# Side-chain swaps in a minibinder against a Clostridium HI0074 family protein

The starting design was an 80-residue minibinder with two helices and a connecting loop, all lying against a largely helical face of its target, a Clostridium nucleotidyltransferase substrate binding protein of the HI0074 family. Nothing here was measured: the structures were computed, and every effect on binding reflects a prediction model's assessment of the interface.

Target sequence: MNSLNNERLKYISISMQDVIKDLDEIISIYDSQPIVIQKHLEQSFRTSFLQYKELLGNYMSQCLKILAISVNKITYADAIELCIKEEFLPKNEIVLYKTLSKFRNDTAHVYKKPPFKVLIEFYKEHRDFLINIIKTINSVIKKG

Starting binder: QKKKMSEEEERDEEREELEAAKRLLASRYVRNLAFFEMMAEGGDDDDFDDGYGDDYYEEAIEEMEKHFEEFQEDFEKELQ

The predicted pose of the binder on its target:
């Protein structure tokens, strides 16, 4: 019976909670700013949202170690499906997970970055889904 | 008096809101940069078979540094 790295998981969970706080703060001030500052708030929002996605990847990498699965032999999206099956992630609509897995800061294809409006609308509509993932991580930590 | 504000008071409030946005953006830039620097040095968490190139995190760091320089210039203009 291998235990998860609780210190690493706690860091991941706290960092994901900090991302949620960051996104909320950007939204709270966005409308009152000049357009040029709004552009920079949009970039900050994208980067913080990407950070959430990468932290979720960090969490799944820790979970895959328990399952003895090499992270380099599985895609991010397939790791999500496996982690749901193994109860490391909450059951939710698969389309939400698939949408989340597609949000990238793809520097090799800069013109394919999702528009800010798509990201902020997804976040505003599905904030509870993102928080539920963090709650599930915290539950996994308590189980040890 | 609470319902009506002078033009000077409105400009002061706009300046305070802009300064708050500057502090938030600077704070988020520093934290996001530190995260991607950590990812660029780490190994196993960036190994998913998703088609990213080896330079992904280094390119993201360069992009953030460029955006922060642009932000500093743009913010100085908005304070004038």
């Amino acid at each position: 019976m291998n235990s998860l790295n609780n210190e690493r998981l706690k860091y991941i969970s706290i960092s994901m909670q900090d991302v949620i706080k960051d996104l909320d703060e950007i939204i709270s001030i966005y409308d009152s700013q000049p357009i040029v500052i709004q552009k920079h708030l949009e970039q900050s929002f994208r980067t913080s949202f990407l950070q959430y996605k990468e932290l979720l990847g960090n969490y799944m990498s820790q979970c895959l170690k328990i399952l003895a699965i090499s992270v380099n032999k599985i895609t991010y999206a397939d790791a999500i499906e496996l982690c749901i099956k193994e109860e490391f992630l909450p059951k939710n609509e698969i389309v939400l997970y698939k949408t989340l897995s597609k949000f990238r800061n793809d520097t090799a294809h800069v013109y394919k970055k999702p528009p800010f409006k798509v990201l902020i609308e997804f976040y505003k509509e599905h904030r509870d889904f993102l928080i539920n993932i963090i709650k599930t991580i915290n539950s996994v930590i308590k189980k040890g | 008096q609470k319902k009506k504000m002078s033009e000077e008071e409105e400009r002061d409030e706009e300046r305070e809101e802009l300064e708050a946005a500057k502090r938030l953006l600077a704070s988020r830039y520093v934290r996001n940069l530190a995260f991607f620097e950590m990812m660029a040095e780490g190994g196993d968490d960036d190994d998913f078979d998703d088609g990213y190139g080896d330079d992904y995190y280094e390119e993201a760091i360069e992009e953030m540094e460029k955006h922060f320089e642009e932000f500093q210039e743009d913010f100085e203009k908005e304070l004038q």

On the binder's first helix, L18, L24 and L25 covered a hydrophobic patch that included target I26, I29, I37 and L41. Binder R28 and R31 paired with target D22, and binder F35 lay across target Q51, E54 and L55. The acidic loop tucked F48 among target G57, M60, V71, I74, T75, Y76 and A79, while binder D49 made a backbone hydrogen bond with target I74. The second helix ran back past target T47, Q43 and H40 to V36.

## Trial 1: L24N and L25M

Binder L24, which rested on target E25, I26 and I29, became asparagine, and its neighbour L25, against target H40 and L41, became methionine. The pair ranked far worse than the starting design, which remained the parent sequence.

The variant could not be placed reliably, so there were no new contacts to read. Putting a polar amide against two isoleucines was a plausible cost, though the methionine may have contributed too.

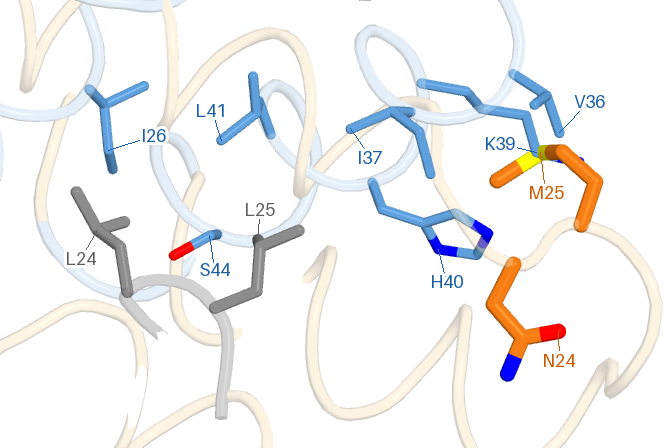
L24N and L25M laid onto the earlier pose near target I26, I37, H40 and L41, with old side chains gray, new ones orange and target residues blue. In every panel, a dashed line is a polar contact in that particular model; the text goes by what most predictions agree on, which may be fewer bonds.

## Trial 2: A20K

Binder A20, on the first helix, had no consistent contact with the target. Swapping it for lysine was predicted to strengthen binding, and K20 entered the parent sequence.

The longer side chain reached target I29, probably using its methylene groups to cover the edge of the hydrophobic patch. Along the same helix, binder E17 gained a hydrogen bond to target S32, and binder R31 a salt bridge with target D18.

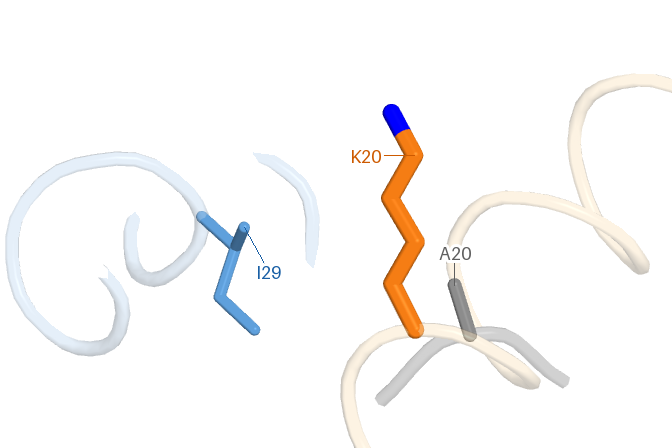
A20K beside target I29.

## Trial 3: Y52D and H67D

Aspartate replaced both Y52 in the binder's loop, which leaned on target R104, and H67 in its second helix, which touched target Q43. The ranking hardly moved, and neither swap was kept.

D52 only grazed R104, whereas D67 stayed against Q43 and hydrogen-bonded to target H40. A loss at one site may have offset a gain at the other, or both may have mattered little.

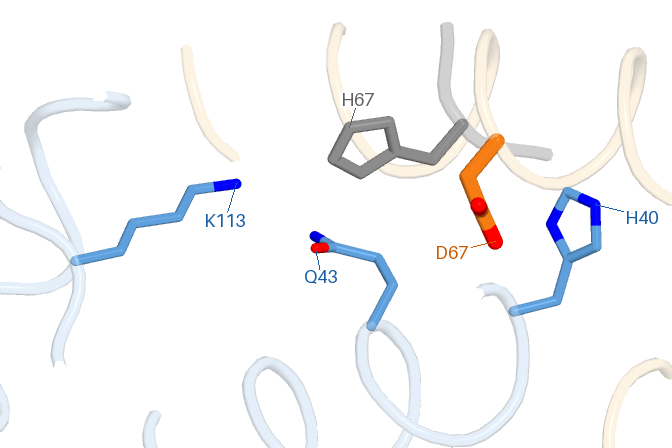
H67D with target H40, Q43 and K113.

## Trial 4: F35Q

Glutamine took the place of binder F35, whose ring spanned target Q51, E54 and L55. This was expected to hurt binding, so the phenylalanine stayed.

Q35 hydrogen-bonded to Q51 and still touched L55, but no longer lay against E54. A surface hydrogen bond must compete with water, and this one apparently did not repay the loss of a broad nonpolar face.

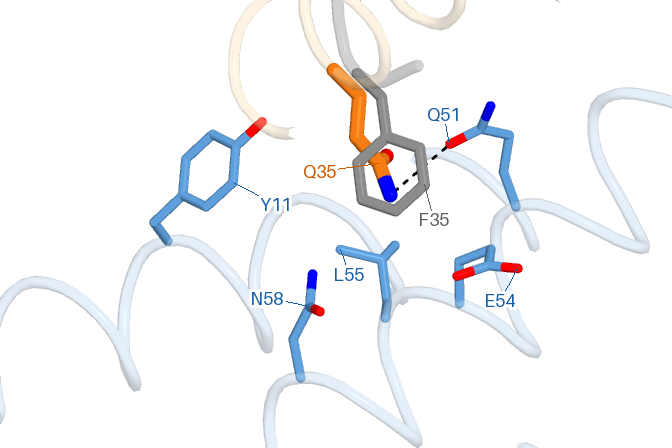
F35Q among target Q51, E54 and L55.

## Trial 5: N32G and Y56F

Binder N32, which touched target T47 and hydrogen-bonded to S48, became glycine. On the second helix, binder Y56, against target N105, became phenylalanine. The variant ranked better, and both swaps were carried forward.

G32 merely brushed target Q51, while F56 settled on target L50. Without its hydroxyl the ring may have been better suited to a leucine, and glycine may have relieved crowding despite its usual cost in a helix. Neither swap was tested alone, so the credit belongs to the pair.

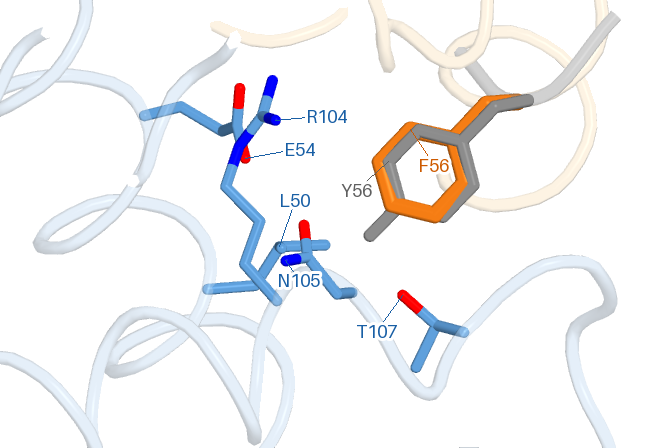
Y56F with target L50, E54, N105 and T107.

## Trial 6: L18K and A21M

On the first helix, binder L18 sat on target I37, and binder A21 lay just within reach of target I29, Q33 and I37. Changing them to lysine and methionine, respectively, was predicted to weaken binding greatly, and the parent sequence stood.

K18 found no stable partner, and M21 took over the contact with I37. Binder E17 also lost its hold on target S32 and Q33, suggesting that the added charge and bulk together displaced this stretch of helix.

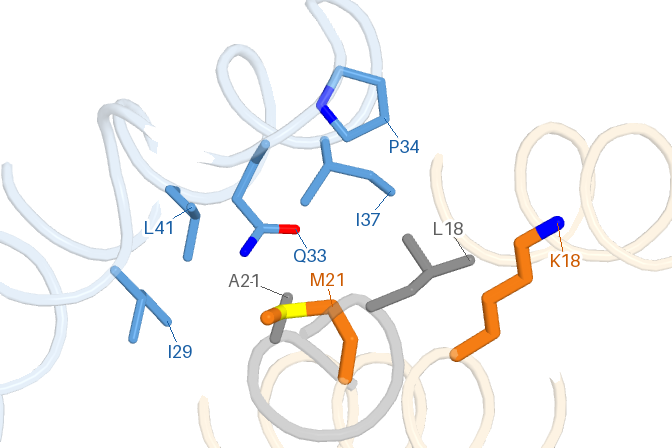
L18K and A21M near target I29, Q33, P34 and I37.

## Trial 7: F35A and D45E

Binder F35, on target Q51, E54 and L55, was cut back to alanine. In the loop, binder D45 became glutamate; it had formed a salt bridge with target R8, touched N58 and S61, and hydrogen-bonded to Q62. The result ranked far worse and was dropped.

A35 scarcely reached Q51, E45 held no steady contact, and binder F48 slipped away from target G57 and T75. Losing the ring probably hurt, as in trial 4, but the longer acid may also have unsettled the loop.

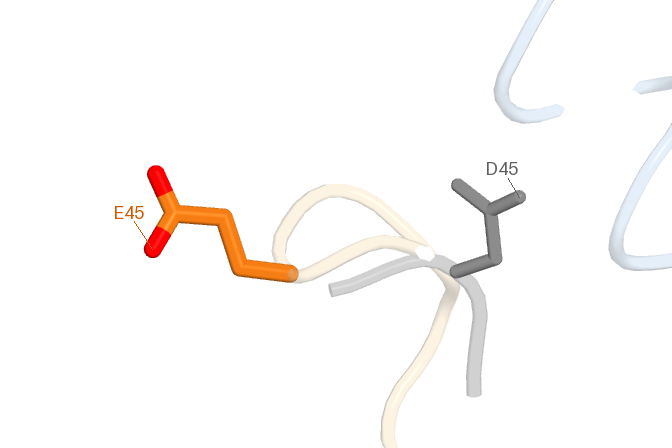
D45E with the old binder laid onto the new pose and no target residue near enough to draw.

## Trial 8: D47W and D74F

Tryptophan replaced binder D47, which only skimmed target V71 and N72. Phenylalanine replaced binder D74, which touched target V36 and hydrogen-bonded to H40. Predicted binding was essentially unchanged, and both aspartates were retained.

W47 spread over target G57, M60, S61, L64, V71 and Y76, and F74 lay on target V36 and I37. However, binder D49 lost its backbone hydrogen bond with target I74. The tryptophan reached a site already served by binder F48, so it may simply have traded one loop arrangement for another.

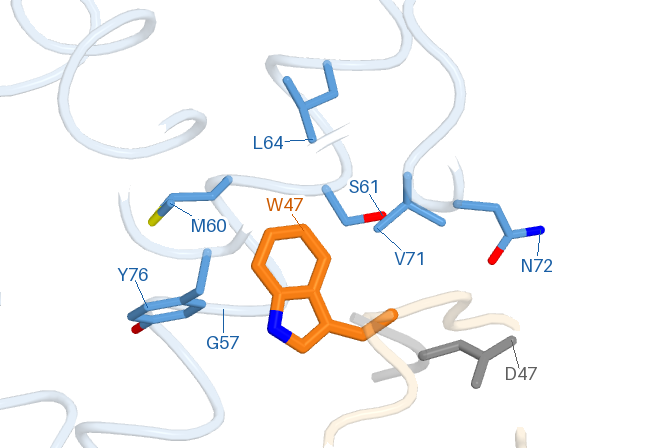
D47W with target M60, S61, L64, V71 and Y76.

## Trial 9: L18E

Binder L18, in contact with target I37, was swapped for glutamate. The variant ranked worse, leaving leucine in the parent sequence.

E18 still lay against target P34 and I37, but neither side chain can compensate a carboxylate. Binder E17 and K20 lost contacts as well. Together with trial 6, this suggested that position 18 suited an uncharged, hydrophobic residue.

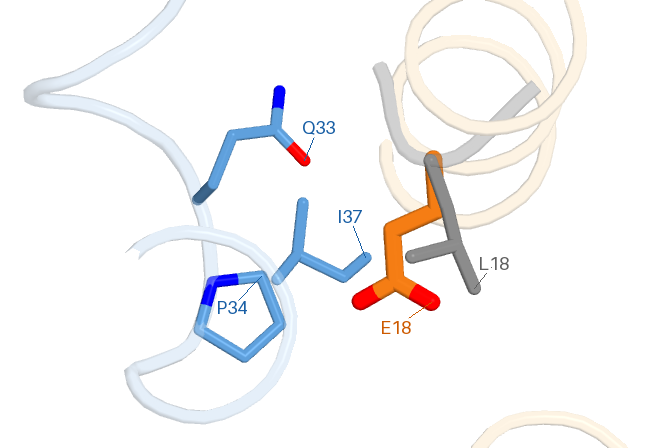
L18E beside target Q33, P34 and I37.

## Trial 10: R28Y and F36M

Binder R28, which paired with target D22 and hydrogen-bonded to S48 and Q51, became tyrosine. Binder F36, on target L50 and Q51, became methionine. Together they were expected to hurt binding badly, and neither was kept.

Y28 turned to target S44 and T47, hydrogen-bonding to the latter, while M36 made only glancing contact with T47. The loop's backbone bond to target I74 disappeared too. A poorly fitting ring at 28, the missing ring at 36, or both could have been responsible.

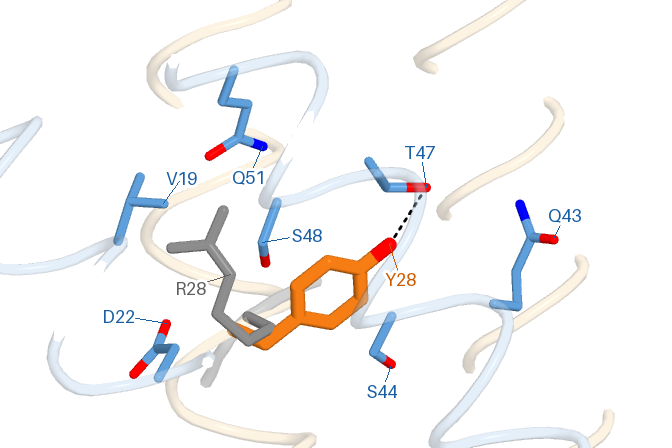
R28Y among target D22, S44, T47, S48 and Q51.

## Trial 11: R28I and Y52D

Here binder R28, with its polar links to target D22, S48 and Q51, became isoleucine. Binder Y52, which lay on target R104 and hydrogen-bonded to the backbone of R104 and N105, became aspartate. The variant ranked about level with the parent sequence and did not replace it.

I28 fitted against target D22, I26 and S44, and D52 touched target A108 and hydrogen-bonded to H109. Binder D49 again lost its backbone bond, so better helix packing may have been cancelled by a looser loop.

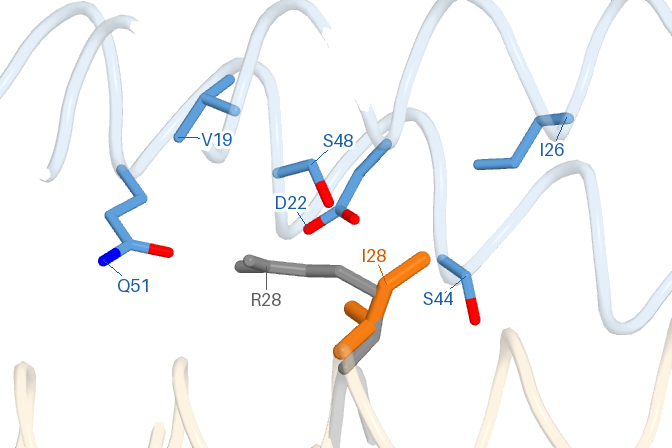
R28I with target D22, I26, S44 and S48.

## Trial 12: R28Q and Y52T

The same two binder residues, R28 by target D22, S48 and Q51 and Y52 by target R104 and N105, became glutamine and threonine. No real change in binding was predicted, and the parent sequence was left alone.

Q28 kept a contact with D22 without the salt bridge, and T52 hardly reached target R104 and A108. The arginine's charge pair thus seemed dispensable, perhaps because binder R31 was also close to D22.

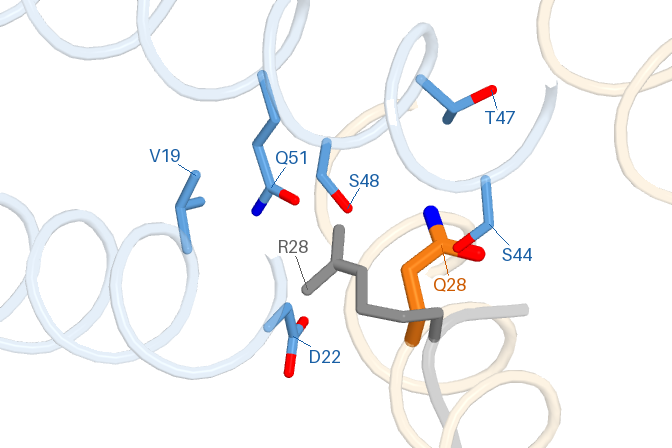
R28Q near target D22, S44, S48 and Q51.

## Trial 13: R28I and F75Y

Isoleucine again replaced binder R28, the partner of target D22, S48 and Q51. This time it came with tyrosine in place of binder F75, which lightly touched target I37. The combination was predicted to strengthen binding and became the parent sequence.

I28 nestled against target D22, I26 and S44, while Y75 remained at the fringe of I37. Extending the hydrophobic contact to I26 was a plausible benefit, and unlike in trial 11, binder Y52 and the loop's backbone bond both survived. Still, no variant isolated either swap.

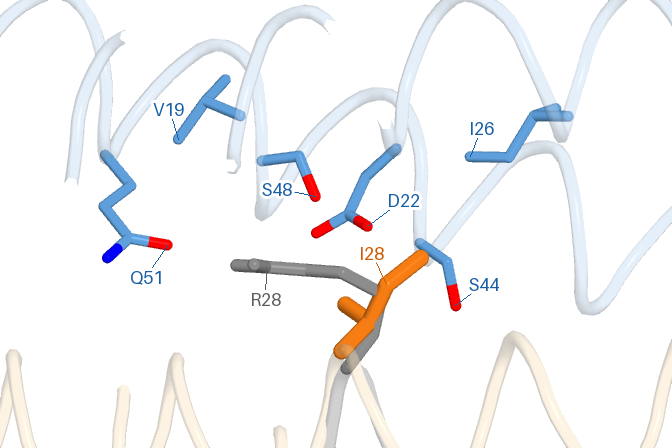
R28I among target V19, D22, I26 and S44.

## Trial 14: E17R

Binder E17 hydrogen-bonded to target S32 and, through its backbone, to target Q33. Reversing its charge with arginine left the ranking much as it was, and glutamate stayed.

R17 preserved the bond to Q33, still lay on S32 and hydrogen-bonded to that residue's backbone, although binder K20 lost target I29. With two neutral partners, the sign of the charge probably mattered little.

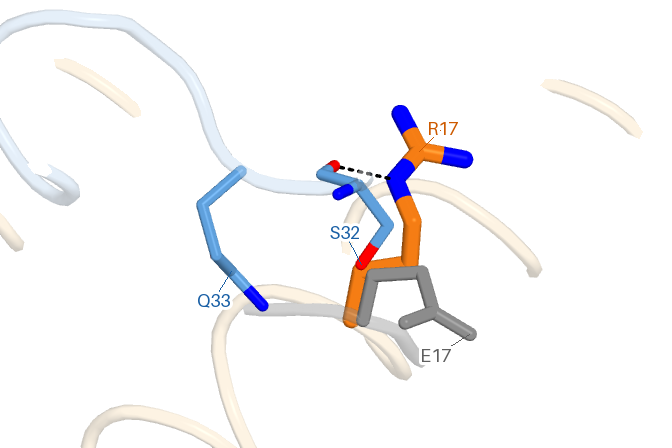
E17R beside target S32 and Q33.

## Trial 15: E17R and G32Q

Arginine at binder position 17, next to target S32 and Q33, was combined with glutamine in place of binder G32, which had only a faint contact with target Q51. The pair was expected neither to help nor to hurt, and was not adopted.

R17 behaved as before. Q32 touched target T47 and hydrogen-bonded to S48 and the backbone of S44, while binder I28 lost its contact with S44. Since a full side chain was tolerated here, glycine did not appear essential.

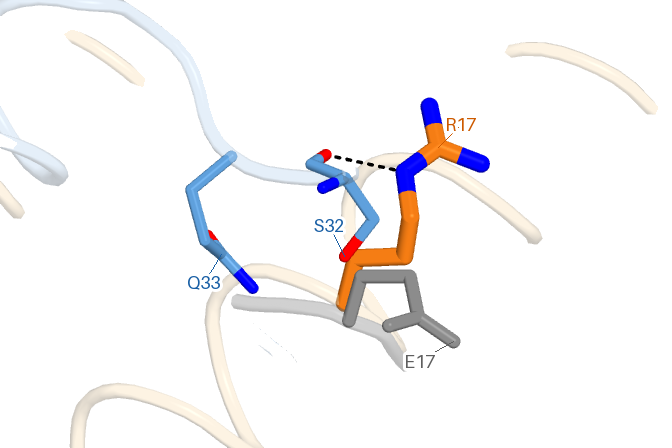
E17R, from the variant also carrying G32Q, with target S32 and Q33.

## Trial 16: E17R and H67Q

Binder H67 lay against target H40, Q43 and S44, hydrogen-bonding to both the side chain and backbone of H40. It became glutamine, alongside E17R by target S32 and Q33. Predicted binding stayed about the same, as did the parent sequence.

R17 repeated its earlier contacts. Q67 kept only Q43, and binder E63 lost its salt bridge with target K113, while binder D50 gained one with target R104. The contacts did not clearly explain why shedding the histidine's bonds cost so little.

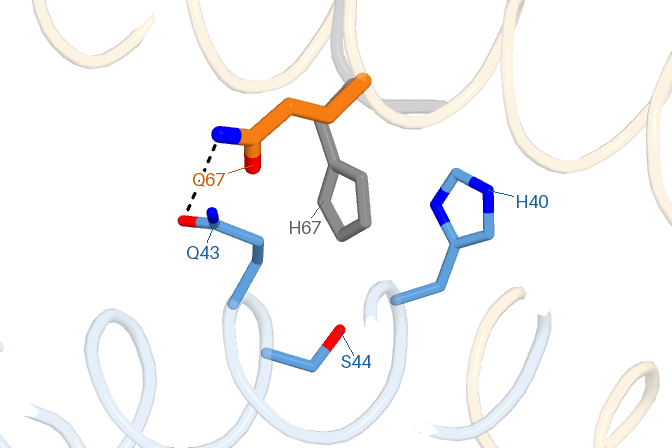
H67Q with target H40, Q43 and S44.

## Trial 17: E17Q and I28H

Glutamine replaced binder E17 at target S32 and Q33, and histidine replaced binder I28 at target D22, I26 and S44. This variant ranked worse and was set aside.

Q17 lost the hydrogen bond to S32 but kept its other contacts. H28 left D22 and I26 to lie on target S44, T47 and S48, bonding to S48, in a shift resembling that of the tyrosine in trial 10. That made histidine the likelier culprit, though Q17 could not be cleared, and binder D50 also moved near the like-charged target E54.

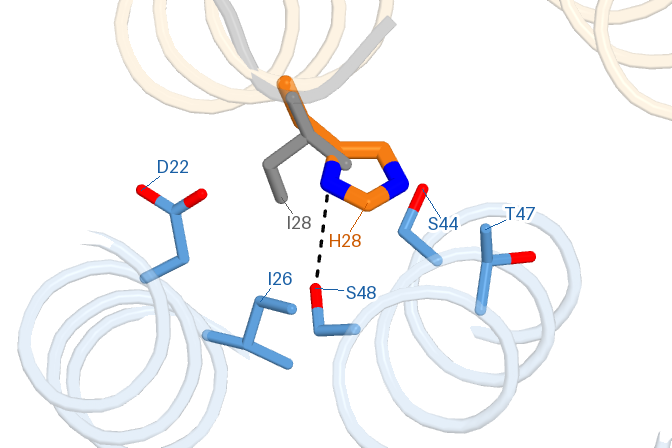
I28H among target D22, I26, S44, T47 and S48.

## Trial 18: E17R and D46V

In the loop, binder D46 hydrogen-bonded to target S61. It was swapped for valine, together with E17R beside target S32 and Q33. The two ranked on a par with the parent sequence and were not carried forward.

R17 sat as it had before. V46 touched target S61 and V71 and bonded to S61 through its backbone, while binder D45 lost its own backbone bond to that serine. The loop seemed to have redistributed its contacts without net gain.

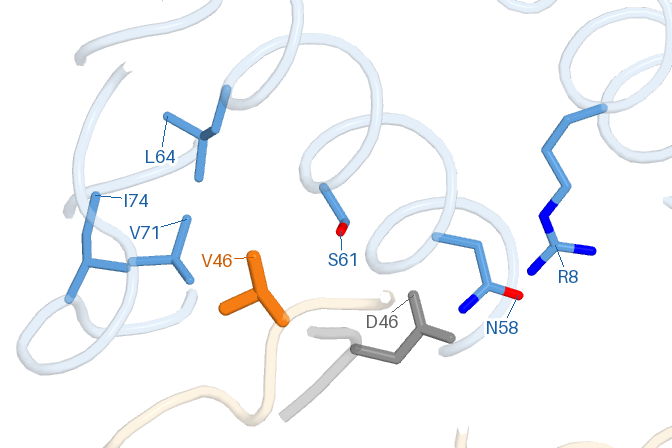
D46V near target S61, L64 and V71.

## Trial 19: E17R and D47G

Binder D47, at the margin of target V71 and N72, became glycine, again with E17R at target S32 and Q33. The predicted effect on binding was negligible, and the parent sequence was retained.

R17 made its usual contacts, and G47 only grazed V71. Binder D45 lost its salt bridge with target K65 as binder D50 gained one with target R104. With both tryptophan and glycine tolerated, position 47 appeared to demand little of its side chain.

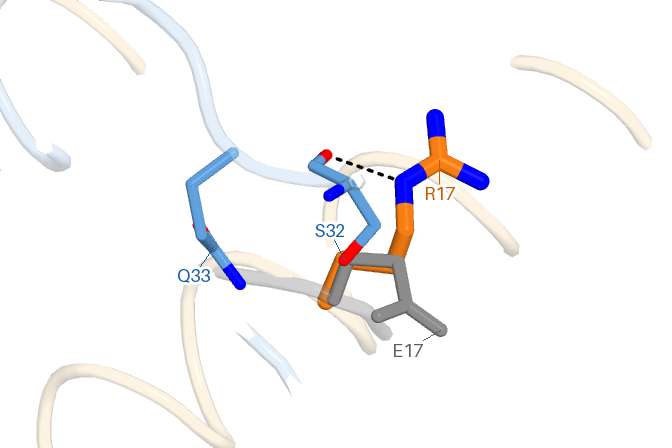
E17R, from the variant also carrying D47G, beside target S32 and Q33.

## The final design and what the target wants

The best design came from trial 13. It carried A20K, R28I, N32G, Y56F and F75Y, ranked far better than the start, and had a confidently predicted interface.

Final binder: QKKKMSEEEERDEEREELEKAKRLLASIYVRGLAFFEMMAEGGDDDDFDDGYGDDFYEEAIEEMEKHFEEFQEDYEKELQ

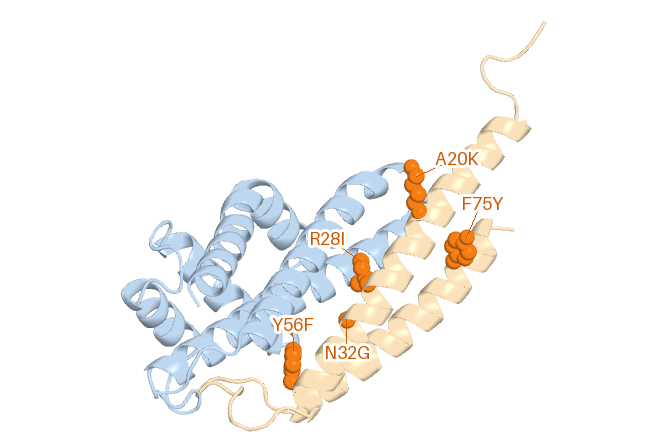
The final complex, with the target pale blue, the binder pale orange and side chains that differ from the start as orange spheres.

The predictions favored a largely hydrophobic face on the binder's first helix: L18 by target P34, L24 and L25 over target I26, I29 and L41, and the ring of F35 across target Q51, E54 and L55. Single swaps supported L18, F35 and a long side chain at 20 reaching target I29. Evidence for L24, L25, I28 and the phenylalanines at 36 and 56, both on target L50, came only from paired swaps.

In the modelled loop, binder F48 filled the site around target M60, V71 and Y76, and binder D49 paired with the backbone of target I74. Neither was swapped, so their importance was inferred from the structures. Binder positions 17, 32, 46, 47, 52, 67 and 74 each accepted alternatives with little net change.

The predictions argued against a charge at binder position 18 or the loss of the ring at 35 and, less certainly, against a small polar residue at 24 or an aromatic ring at 28. They favored well-fitted nonpolar packing along the helices with the loop left seated, while extra hydrogen bonds or bulk did not reliably improve the ranking.